# Side-chain substitutions in a minibinder for a LAGLIDADG protein

The target is a homing endonuclease LAGLIDADG domain-containing protein from the Parcubacteria group.

Target sequence: MSPELSHSLEKKWFSSLPASRMAYPDTLANRLKYAFWRFYTPCHPYVRDAVISLGIVRHVGRQNFILGTVAPHLTLKEFTSFLISQGYGNHFVAWEDEGEIVSLRYVKDFTHQYHLRVFKDREVRAHYEYTPECYPILHLKEKHFEPRSEEFLMLLGDTIVPHQGIKNQ

Starting binder sequence: GLFHNDPYDENLQEYRDIAEEMSIEELREEIAELEDEVDALEEKLAENAGGDPQPLEYVQDFVDIFADMIAVLKDVLAEKEAAAQ

Here is the predicted structure of the unmutated complex.
């Protein structure tokens, strides 16, 4: 199998992963926001690009939030399958960085999510942020991003080799 | 506009059904939140008047959806305030 075809099949597999579970909105205000999000979703990419183009949301290269490297005993598929088993799943992706293979999220509640990205060089980047469902415009701003490295590492255990700066907790 | 179609009206009815379960105070808080968000977007539309028309049209369509949502919430609020008298 050619390298180009093998890469295409691998990317198709990662893009076909199940959608993340959405935490059930337990307040009436959050139910309103979710009802809006459901019918707004097809238009979100266009509105997102427009608010960036108008300078309402400043789009710069995302902070890296490097967490570590997939442990050598695991393939990228095995690492991704572990995340799926823990409740991570696919979501709307605003953009992809060079070498990014998969972007997964775990929705803590309706308002926030743990966002984890896996790269072809085995690098893992992760941060905590607003959900687009609750905050369709504010979600695009990086101001609310938090590294939450200890929480990610607690979940991942020996599936990841932590970035050296993080181990010194 | 961009968002108006047959499912749109059904989605607004679902939105209204949820609003009818809310208290007067919950409705006032949600209306205030939406009005603040609309005001911020309208300010940016005014700052960018004369710019590229397509992004402005998309943001205006989005603002128009918030206006419809606010109108639904205000209708429900008025009904609840009248019933409380």

All structures and binding outcomes here are computed predictions, untested by experiment.

## 1. V59A+M69R

In the starting design, our first baseline, binder Val59 touches target Leu54, and binder Met69 touches target Phe36. Upon V59A+M69R, the complex is predicted to form far less readily. No reliable bound structure emerges. Alanine may remove useful packing, or arginine may bring charge into an oily patch.

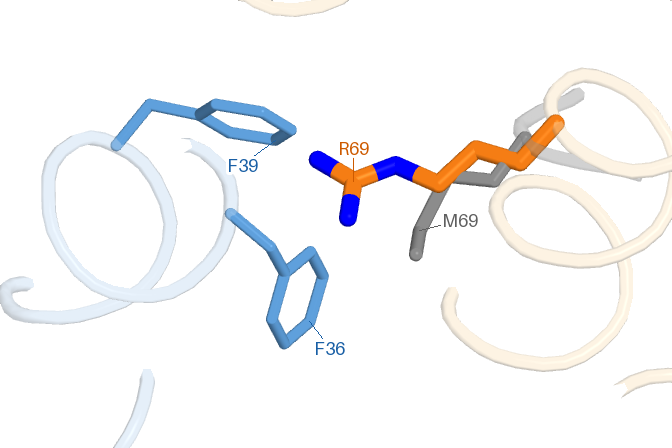
M69R overlaid on the baseline pose, with the old side chain gray, the new one orange, and target Phe36 and Phe39 blue. These views use one predicted model apiece and draw its polar contacts as dashes; the text counts only contacts that most of the models share.

## 2. Y8L+F62I

The binder is altered by Y8L+F62I, where Tyr8 meets target Phe39 and Phe62 meets target Phe36, Tyr40, Val47 and Ile137. Its predicted grip stays about the same, and the baseline stands. Leu8 keeps its partner, while Ile62 retains only Tyr40. Binder Phe66 picks up target Ile137, perhaps compensating.

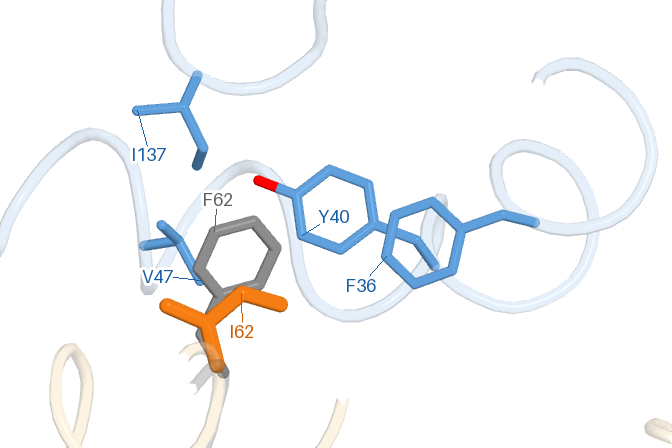
F62I among target Phe36, Tyr40, Val47 and Ile137.

## 3. N48Y+P55M

Binder Asn48 touches target Leu54, and binder Pro55 touches target Ala50, Ser53 and Leu54. N48Y+P55M leaves predicted potency about level and is not kept. Tyr48 adds contacts with target Gly55 and Ile56, including a hydrogen bond to the Gly55 backbone, while Met55 keeps proline's partners. Extra contacts need not improve a design.

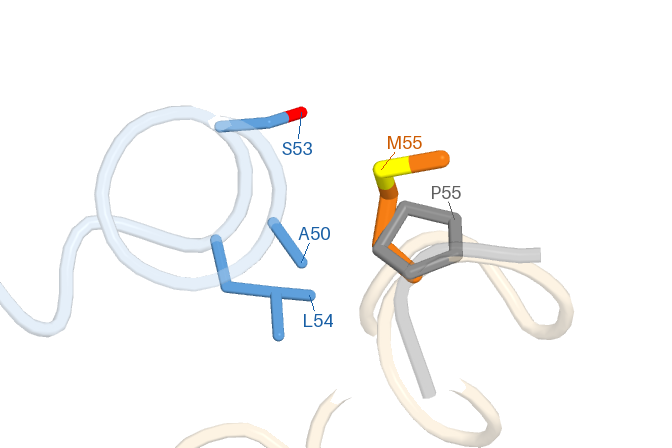
P55M beside target Ala50, Ser53 and Leu54.

## 4. N11F+P55E

Binder Asn11, in helix 1, touches target Phe39, while binder Pro55, in helix 3, lies against target Ala50, Ser53 and Leu54. Swap in N11F+P55E and predicted binding ends up stronger, making this candidate the baseline. Phe11 spans target Ala35, Phe36 and Phe39, and Glu55 hydrogen-bonds to target Ser53. The ring plausibly suits that nonpolar patch better than an amide, though either substitution could supply the gain.

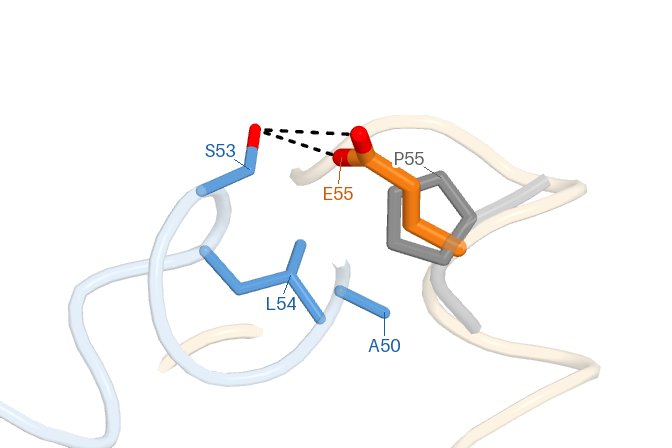
P55E beside target Ala50, Ser53 and Leu54.

## 5. E55K+I65V

Binder Glu55 hydrogen-bonds to target Ser53, and binder Ile65 rests on target Phe36. Upon E55K+I65V, the modelled complex forms about as readily, so the baseline holds. Lys55 trades the hydrogen bond for a salt bridge to target Asp49, and Val65 still reaches Phe36. Position 55 apparently accepts either charge, each finding a polar partner.

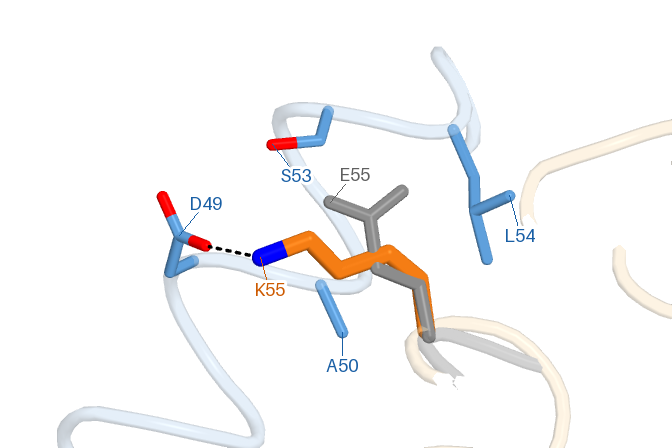
E55K near target Asp49, Ala50, Ser53 and Leu54.

## 6. I18D+V59M

The binder is altered by I18D+V59M, where Ile18 contacts target Leu28, Arg31 and Leu32, and Val59 now contacts target Ala50 and Val51. Its predicted grip is greatly loosened, leaving no trustworthy pose. Burying aspartate against leucines is probably costly, and methionine may crowd the space valine fills.

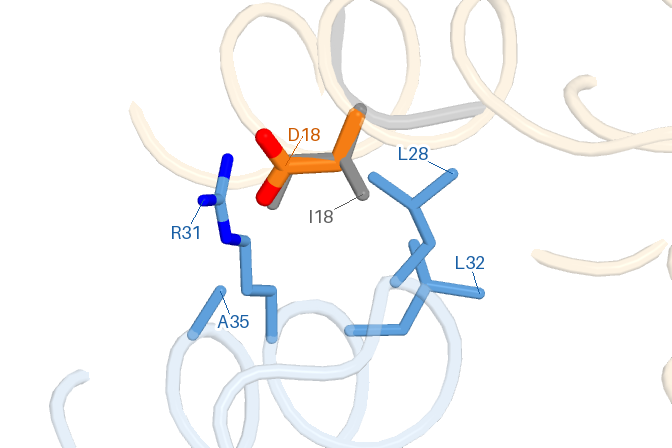
I18D overlaid on the baseline pose by target Leu28, Arg31, Leu32 and Ala35.

## 7. E30K+L41A

In binder helix 2, Glu30 touches target Leu32 and forms a salt bridge with target Lys33, while Leu41 grazes target Ile56. E30K+L41A renders the binder far less potent in the prediction. Its placement is uncertain, but Lys30 may repel Lys33, and trimming Leu41 may weaken the binder's own core.

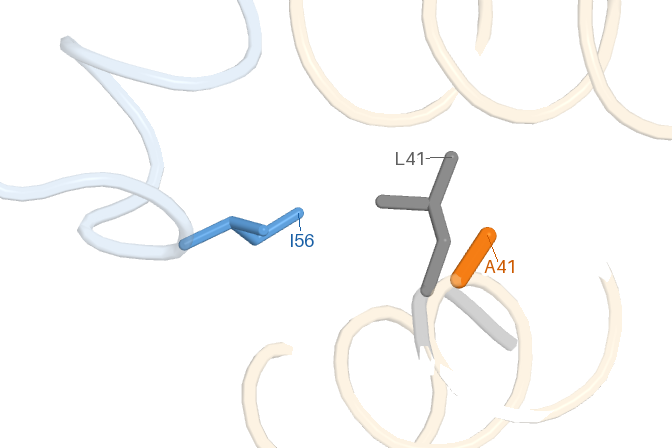
L41A overlaid on the baseline pose near target Ile56.

## 8. I18F+A19W

Binder Ile18 nestles against target Leu28, Arg31 and Leu32, and its neighbor Ala19 only brushes that Leu32. Swap in I18F+A19W and the design ends up a much weaker predicted binder. No dependable contacts can be read, but two large rings may not fit where these helices meet.

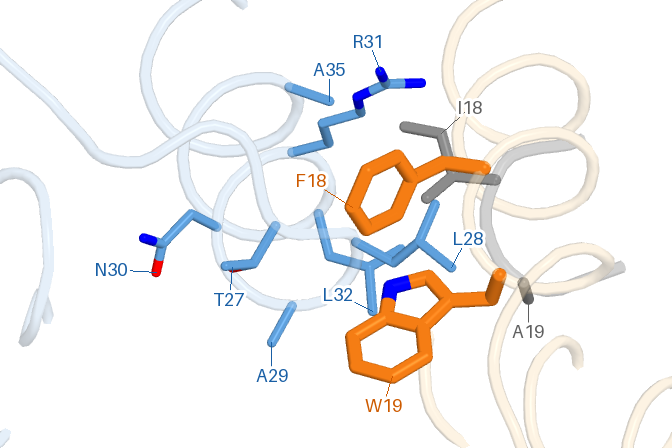
I18F+A19W overlaid on the baseline pose along target Thr27 through Leu32 and Ala35.

## 9. Y15H+M69W

Binder Tyr15 leans on target Leu32, and binder Met69 on target Phe36. Upon Y15H+M69W, the complex is expected to form far less readily, and its geometry is unresolved. Histidine may cover the leucine poorly, or rigid tryptophan may jam a space that flexible methionine fits.

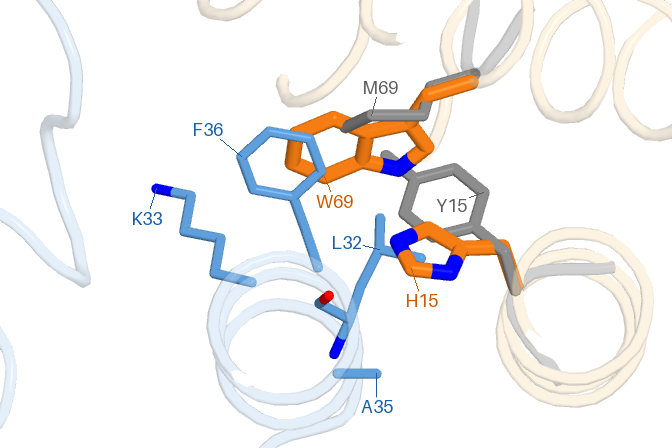
Y15H+M69W with target Leu32, Lys33, Ala35 and Phe36.

## 10. I18W+E33M

The binder is altered by I18W+E33M, where Ile18 meets target Leu28, Arg31 and Leu32, and Glu33 pairs with target Lys33. Its computed grip loosens sharply, with no credible docking. Tryptophan may be too bulky, and methionine cannot form the salt bridge.

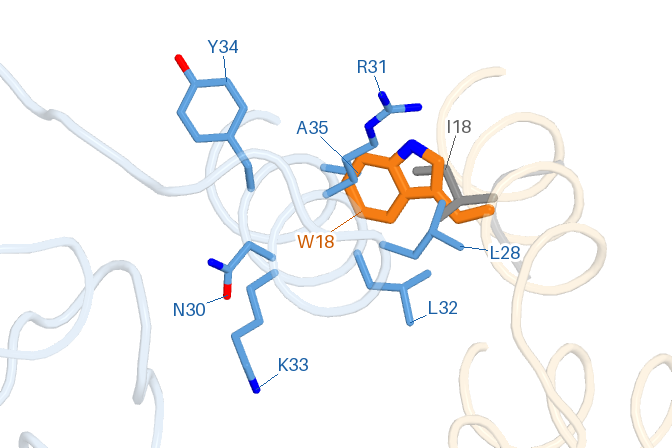
I18W overlaid on the baseline pose near target Leu28, Arg31, Leu32 and Ala35.

## 11. E14Y+N48E

Binder Glu14 touches target Ala35 and forms a salt bridge with target Arg38, while binder Asn48 skims target Leu54 and Ile56. E14Y+N48E renders predicted binding far less potent. Without a reliable structure, we can only suspect tyrosine's bulk or the new charge beside nonpolar residues.

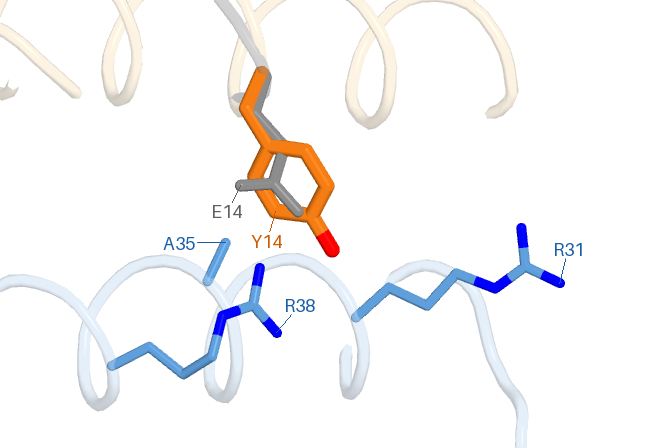
E14Y overlaid on the baseline pose by target Arg31, Ala35 and Arg38.

## 12. I18H+F62V

Binder Ile18 sits against target Leu28, Arg31 and Leu32, and binder Phe62 against target Tyr40, Val47 and Ile137. Swap in I18H+F62V and modelled binding ends up far weaker, with no convincing pose. Because candidate 2 tolerates isoleucine at 62, suspicion falls on the polar His18, although valine may simply be too small.

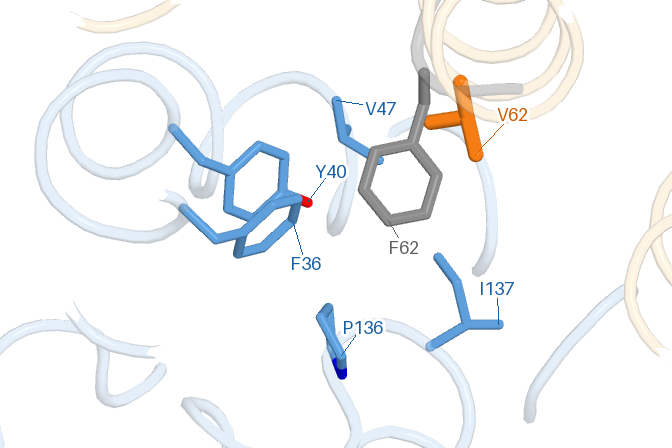
F62V among target Phe36, Tyr40, Val47, Pro136 and Ile137.

## 13. E14K+M69G

Binder Glu14 contacts target Ala35 and Arg38, and binder Met69 contacts target Phe36. Upon E14K+M69G, the complex is predicted to form about as readily, and the baseline is unchanged. Lys14 loses the salt bridge and Gly69 has no lasting contact, while binder Ile65 and Leu73 pick up target Phe39 and Leu32, respectively. Both original side chains seem dispensable, so candidates 1, 9 and 11 probably suffer from the incoming residue or the accompanying substitution.

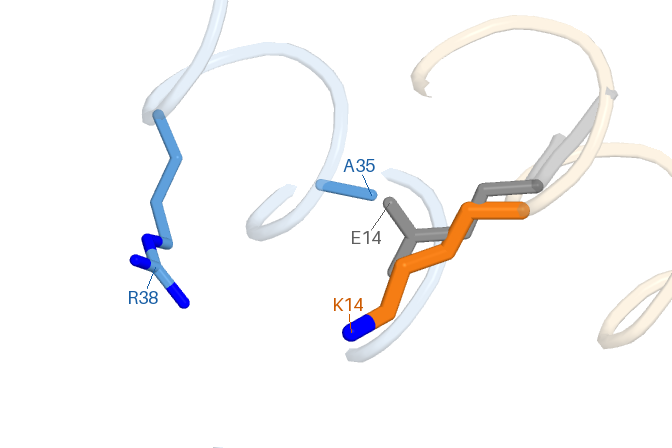
E14K near target Ala35 and Arg38.

## 14. D6L+A40F

The binder is altered by D6L+A40F, where Asp6, in the opening loop, has no regular target partner and Ala40, in helix 2, scarcely reaches target Lys141. Its predicted grip is greatly tightened, and this candidate becomes the baseline. Leu6 covers target Phe39, Pro42 and Cys43, while Phe40 lies against target Ile56 and Lys141. Both plausibly bury more nonpolar surface at the interface's edges, though their shares cannot be separated.

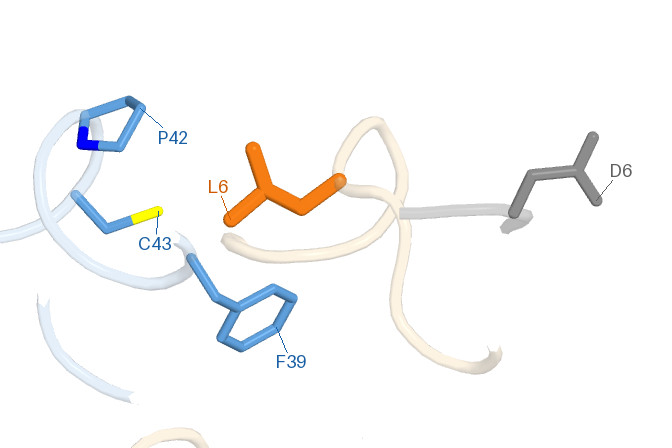
D6L by target Phe39, Pro42 and Cys43, with the previous binder overlaid on the new pose.

## 15. L6R+F11V

Binder Leu6 covers target Phe39, Pro42 and Cys43, and binder Phe11 covers target Ala35, Phe36 and Phe39. L6R+F11V renders the binder less potent in the model. Arg6 makes no consistent contact, and Val11 reaches only Phe39. This suggests that hydrophobic coverage around target Phe39 matters.

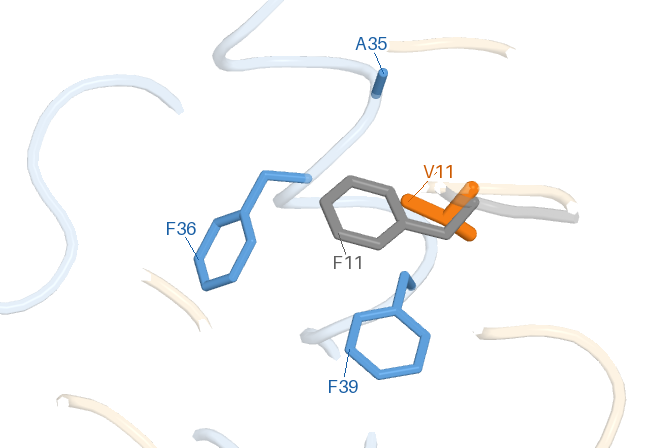
F11V beside target Ala35, Phe36 and Phe39.

## 16. F11Y+V59E

Binder Phe11 touches target Ala35, Phe36 and Phe39, and binder Val59 touches target Ala50, Val51 and Ile56. Swap in F11Y+V59E and the design ends up a weaker predicted binder. Tyr11 keeps the same partners, while Glu59 loses Ile56 and hydrogen-bonds to the Val51 backbone. That bond probably fails to repay burying a charge, though tyrosine's hydroxyl could also contribute.

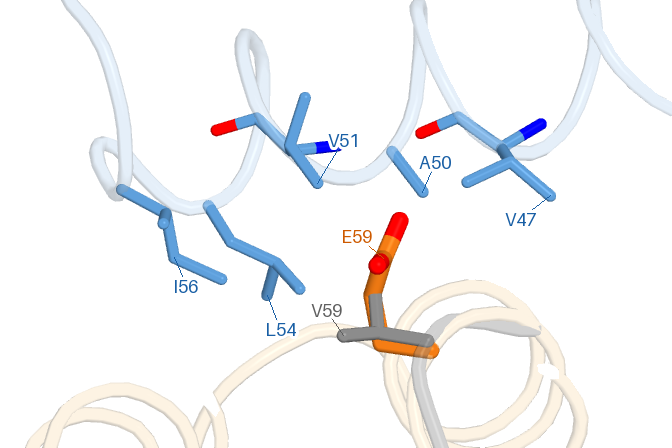
V59E among target Val47, Ala50, Val51, Leu54 and Ile56.

## The resulting design and what the target wants

Candidate 14 is the best overall. It carries D6L+N11F+A40F+P55E and is predicted to bind far better than the start.

Final sequence: GLFHNLPYDEFLQEYRDIAEEMSIEELREEIAELEDEVDFLEEKLAENAGGDPQELEYVQDFVDIFADMIAVLKDVLAEKEAAAQ

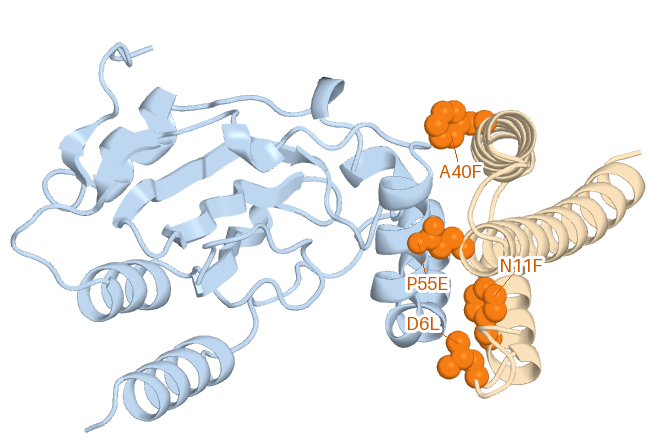
The final complex, with the target pale blue, the binder pale orange and the substituted side chains as orange spheres.

The predictions favor broad hydrophobic coverage of the target's helices. Binder Leu6 and Phe11 gather around target Phe39, binder Phe62, Ile65 and Phe66 meet target Phe36, and binder Phe40 extends the interface toward target Ile56 and Lys141.

They also favor keeping compact, branched nonpolar residues at binder positions 18 and 59, and the acidic binder Glu30 and Glu33 opposite target Lys33. Every candidate that changes one of these fares worse, though always with a second substitution present. Binder position 55 accepts either charge, position 62 tolerates isoleucine, and Glu14 and Met69 appear replaceable.

The predictions argue against charge facing nonpolar patches, large rings at binder positions 14, 18, 19 and 69, and a positive residue facing target Lys33, with the same caution that each warning comes from paired substitutions.